A nanobody against a DUF4252 domain-containing protein

The starting design is a nanobody that sets its three binding loops against a DUF4252 domain-containing protein from Ekhidna sp. Nothing here is measured: structures and effects on binding alike come from a model.

Target: MKKFVLTVMILSITSLAFSQQVVSKYMDKYESDETFTKVSVSSKMFSLFSEMEGSEEDEKLFYDITSKLKGMKVIASEKVSSPKEMYDGAVSDVEKAGFEELMTVKDAEENVKISIREKGGIIEELILVAGGKEKFAMVSIYGEIDLKQISKLASLMRVNQLKYLENIDKAID

Starting nanobody: QVQLVESGGGLVQAEGSLRLSCLVSGDLFAIGVLGWYRQAPGKQREFVARINLFGNTEYADSVRGRFTISKDNSKKTLYLQMGSLQPEDTAVYYCRLFFPRSYWGQGTQVTVSS

Numbering runs sequentially along each chain, without an antibody scheme. In CDR3, the binder's F98, F99 and P100 lie against a hydrophobic patch that includes the target's F49, F62 and M157, with acidic E56 and E59 at its edge. In CDR1, binder I31 rests on target V39. In CDR2, binder F54 covers target A137 and V139, while binder N52 and E58 engage target R158. Each variant is compared with its parent, the best design so far.

The first variant swaps R to G at position 101 and is predicted to bind more weakly than the parent. The arginine lies against target E59; with glycine, the model finds no reliable placement. Losing a positive side chain beside an acid may contribute.

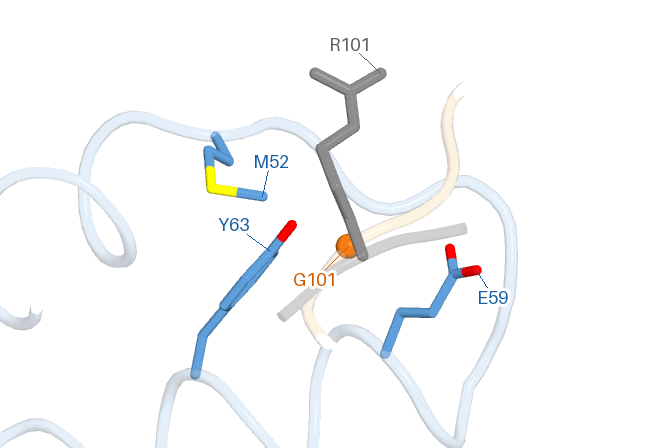
R to G at position 101 near target M52, E59 and Y63, with the old side chain gray, the new one orange and target residues blue. These views use one predicted model apiece and draw its polar contacts as dashes; the discussion ignores those that don't recur across predictions.

With P to A at position 100, modelled binding rises sharply. Both residues touch target F49 and F62, and binder R101 loses its contact with target E59, so the contacts do not explain the gain. Freedom from proline's ring may let CDR3 settle better. This variant becomes the parent.

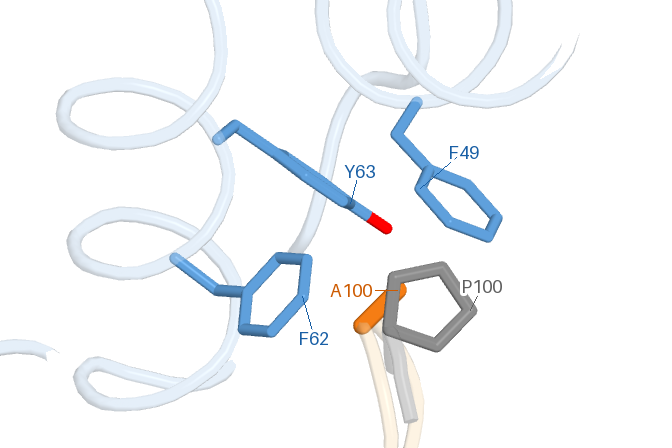
P to A at position 100, with target F49, F62 and Y63.

N to L at position 56 is predicted to reduce affinity. The asparagine only grazes target R158, N160 and Q161, whereas leucine rests on N160. These polar neighbors probably offer little to a hydrocarbon side chain.

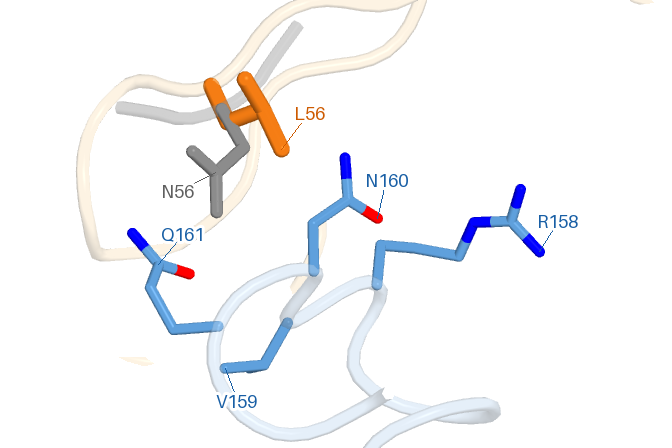
N to L at position 56, with target R158, V159, N160 and Q161.

The variant with G to S at position 32 and A to V at position 100 is impaired in predicted binding. Serine loses glycine's faint contact with target M157. Valine keeps target F49 and F62, and binder F98 gains target L156. Either swap could be responsible.

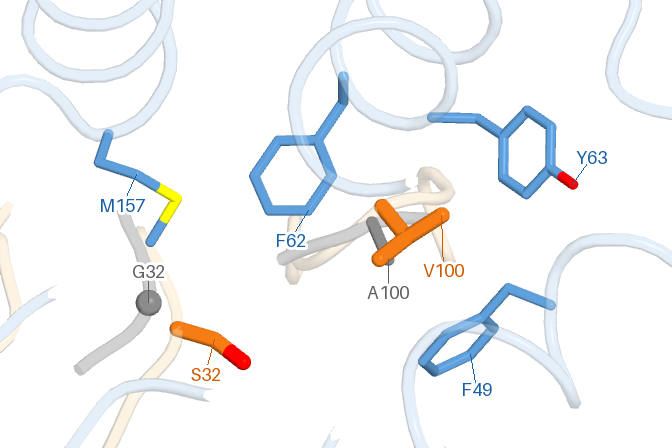
A to V at position 100 and G to S at position 32, with target F49, F62, Y63 and M157.

For D to E at position 27 with F to Y at position 54, the model computes weaker binding. Either acid merely brushes target V39. Tyrosine hydrogen-bonds to target E110 and touches A130 and A137, but gives up phenylalanine's contacts with V139, V159 and Q161. That may be a poor trade, though neither swap is isolated.

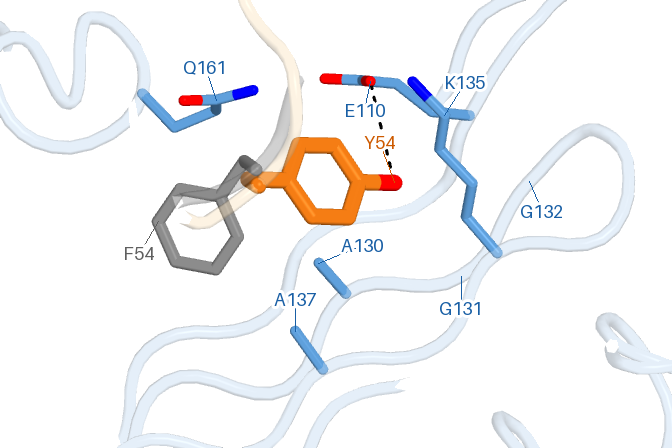
F to Y at position 54, with target residues including E110, A130, A137 and Q161.

Combining I to T at position 31 with S to N at position 102 gives a binder predicted to bind far more weakly, with no dependable pose. In the parent, isoleucine covers target V39 and V74, while serine hydrogen-bonds to target E56 and, through its backbone, E59. A polar group among the valines or a disturbed hydrogen bond could each be costly.

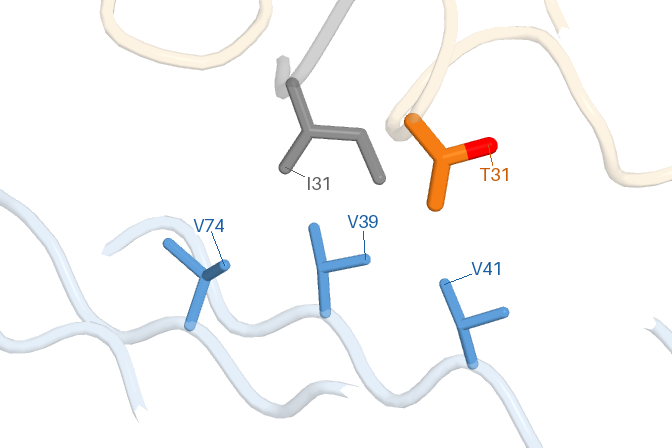
I to T at position 31, with target V39, V41 and V74.

With R to F at position 96, modelled binding holds about steady. Arginine's salt bridge to target E56 disappears, and phenylalanine finds no lasting partner. The bridge from binder E58 to target R158 also goes, as does binder F98's contact with target E59. These charge pairs seem to add little, perhaps because water competes for them. The parent is retained.

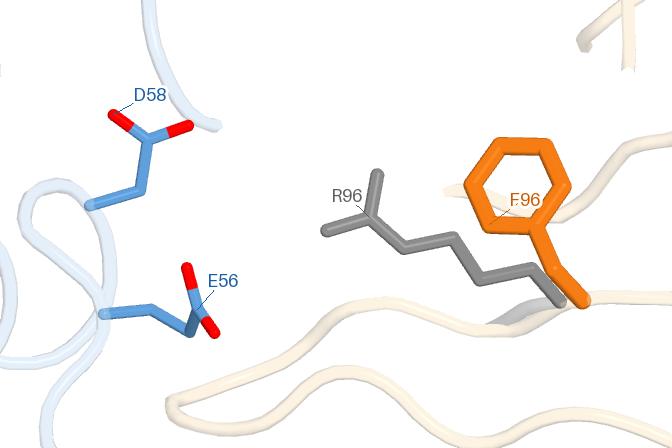
R to F at position 96, with target E56 and D58.

F to N at position 99 greatly reduces predicted affinity and leaves the pose uncertain. The phenylalanine nestles among target V41, F49, F62, M72 and M157. A small polar amide would presumably neither fill this hydrophobic pocket nor find hydrogen-bond partners there.

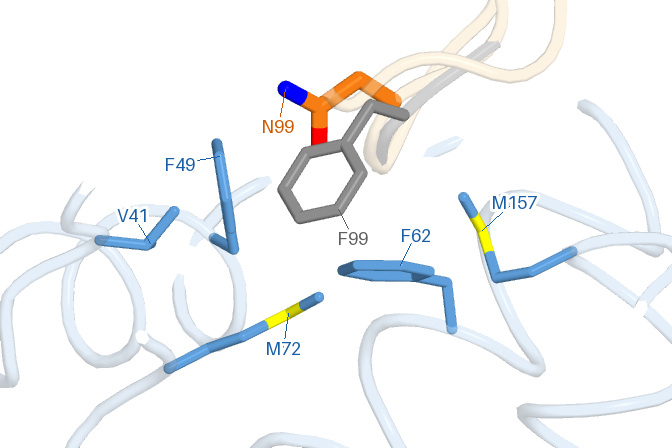
F to N at position 99, laid onto the parent's pose, with target V41, F49, F62, M72 and M157.

The variant with F to Y at position 98 is severely impaired in predicted binding, and the model cannot place it with confidence. The parent's ring lies against target D58, E59, F62 and M157. Tyrosine adds only a hydroxyl, which suggests there is no room or suitable partner for one.

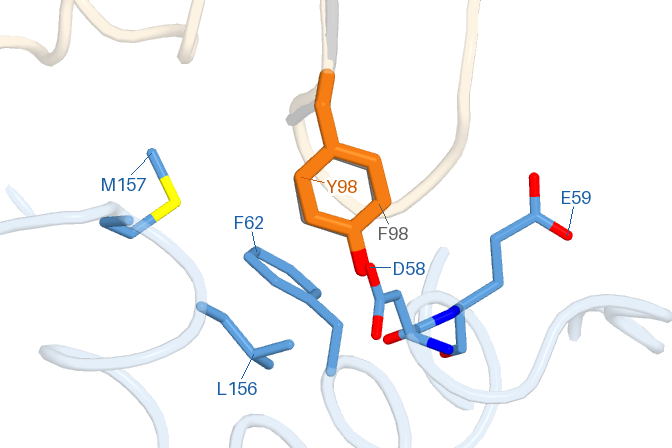
F to Y at position 98, laid onto the parent's pose, with target D58, E59, F62, L156 and M157.

For L to D at position 53 with F to Y at position 54, computed binding is much weaker, and no reliable pose emerges. The parent's leucine skims target V159, and its phenylalanine covers A137, V139, V159 and Q161. Both swaps add polarity beside a largely nonpolar surface, a plausible cause that cannot be assigned to either alone.

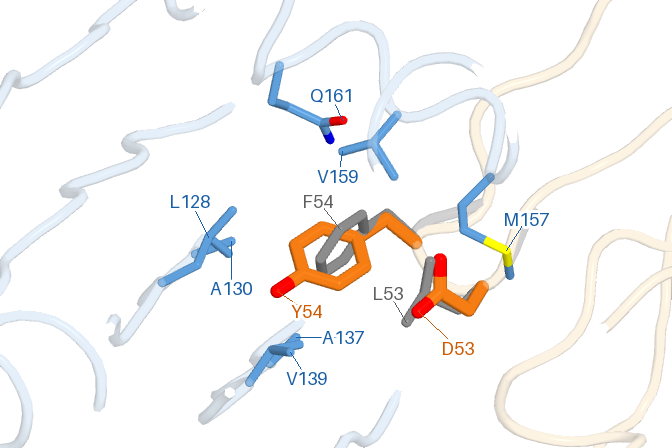
F to Y at position 54 and L to D at position 53, laid onto the parent's pose, with target residues including A137, V139 and V159.

A binder carrying N to P at position 52 and R to N at position 101 is expected to bind far more weakly, and its placement is doubtful. In the parent, N52 hydrogen-bonds to the backbone of target M157 and R158, which proline's side chain cannot do. Binder R101, now resting on target M52, is lost too, so the cause remains open.

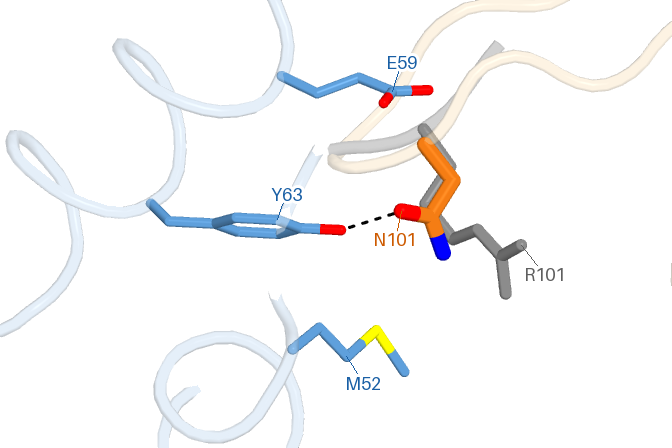
R to N at position 101, with target M52, E59 and Y63.

With F to L at position 54, modelled binding rises. Leucine keeps target V159 and exchanges A137, V139 and Q161 for L128 and A130, while binder N56 gains a hydrogen bond to target E110. A smaller, branched hydrophobe apparently fits this surface better than a ring. This variant is the new parent.

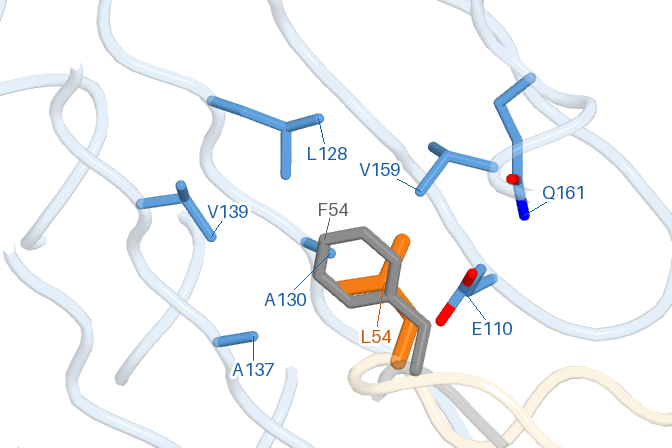
F to L at position 54, with target residues including E110, L128, A130 and V159.

N to D at position 56 together with A to G at position 100 enhances predicted affinity. Aspartate keeps a hydrogen bond to target Q161, but its link to E110 gives way to a close approach of like charges. Glycine only grazes target F49, E59 and F62. The contacts do not explain the gain, and neither swap can be credited alone. Both are carried forward.

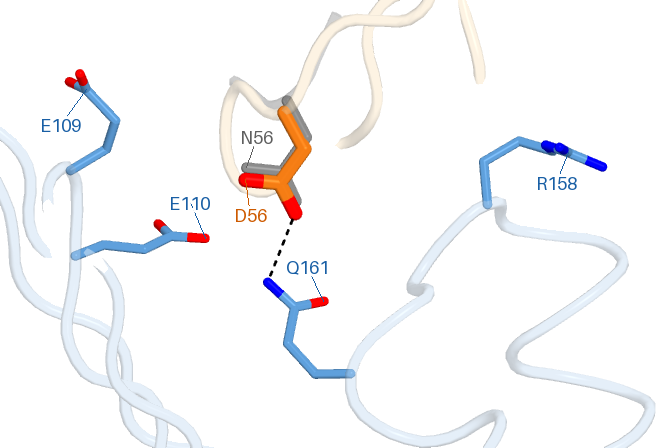
N to D at position 56, with target E109, E110, R158 and Q161.

The variant with I to F at position 31 is badly impaired in predicted binding. The ring keeps target V39 and reaches S40 and V41, but leaves V74. Elsewhere, binder A30 loses target T37 and binder L54 loses target L128. New contacts, including a salt bridge from binder D56 to target K135, do not compensate. The bulkier residue seems to shift the whole fit.

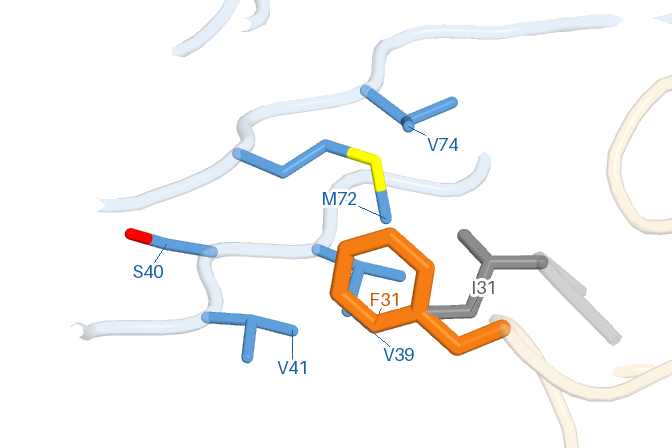
I to F at position 31, with target V39, S40, V41, M72 and V74.

For G to D at position 32 with G to E at position 55, the model computes much weaker binding. Position 32 loses its light contact with target M157. Position 55, which brushed target K135, now presses an acid against target E78. Repulsion is a likely contributor, though losing either glycine could also strain its loop.

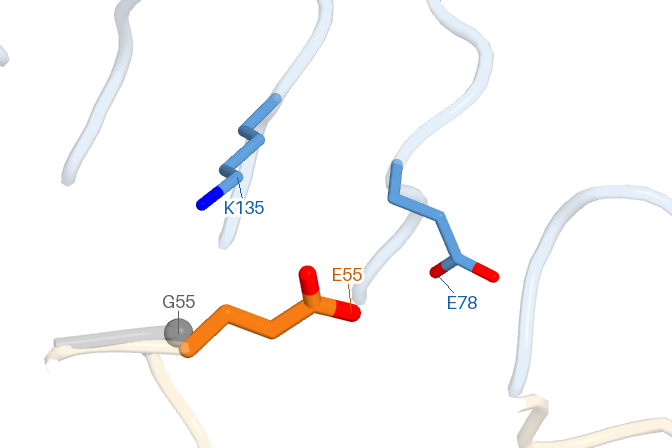
G to E at position 55, with target E78 and K135.

With G to V at position 100, the binder is predicted to bind far more weakly than its parent. Valine makes fuller contact with target F49 and F62. However, binder F98 leaves target M157 while gaining E59 and L156, binder A30 loses target T37, and the salt bridge to target R158 breaks. Branching here probably displaces neighboring residues, consistent with the earlier valine variant.

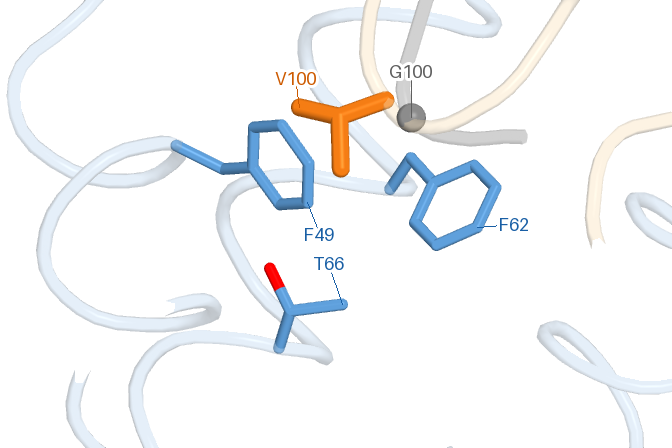
G to V at position 100, with target F49, F62 and T66.

The best design overall differs from the start by F to L at position 54, N to D at position 56 and P to G at position 100, reached by way of alanine. It is predicted to bind far better than the starting design, with a confidently modelled interface.

Final nanobody: QVQLVESGGGLVQAEGSLRLSCLVSGDLFAIGVLGWYRQAPGKQREFVARINLLGDTEYADSVRGRFTISKDNSKKTLYLQMGSLQPEDTAVYYCRLFFGRSYWGQGTQVTVSS

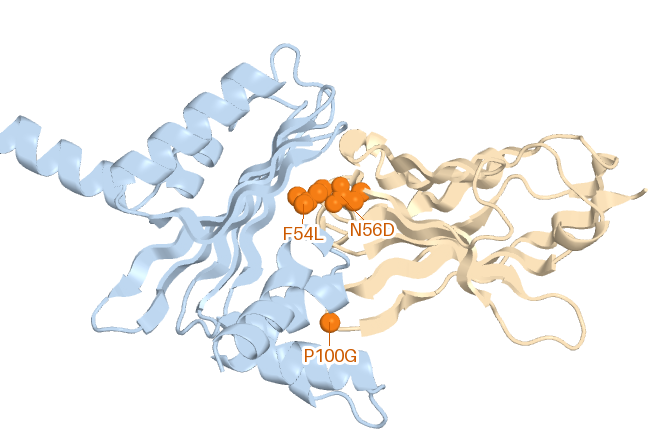
The whole final complex, with the target pale blue, the binder pale orange and side chains that differ from the start as orange spheres.

The predictions favor a binder anchored by phenylalanines at positions 98 and 99 on the hydrophobic patch around target F49, F62 and M157, followed by a small residue, alanine or glycine, at position 100. Medium aliphatic side chains suit the target's strands: isoleucine at position 31 against V39 and V74, and leucine at position 54 against L128. Arginine at position 101 is worth keeping, and polar asparagine or aspartate suits position 56 near target Q161. On the weaker evidence of paired swaps, the binder should also retain N52, S102 and the glycines at positions 32 and 55. The salt bridge from position 96 appears dispensable. The model disfavors polar groups on the aromatic anchors, proline or valine at position 100, a ring at position 31 and, less certainly, an acid facing target E78.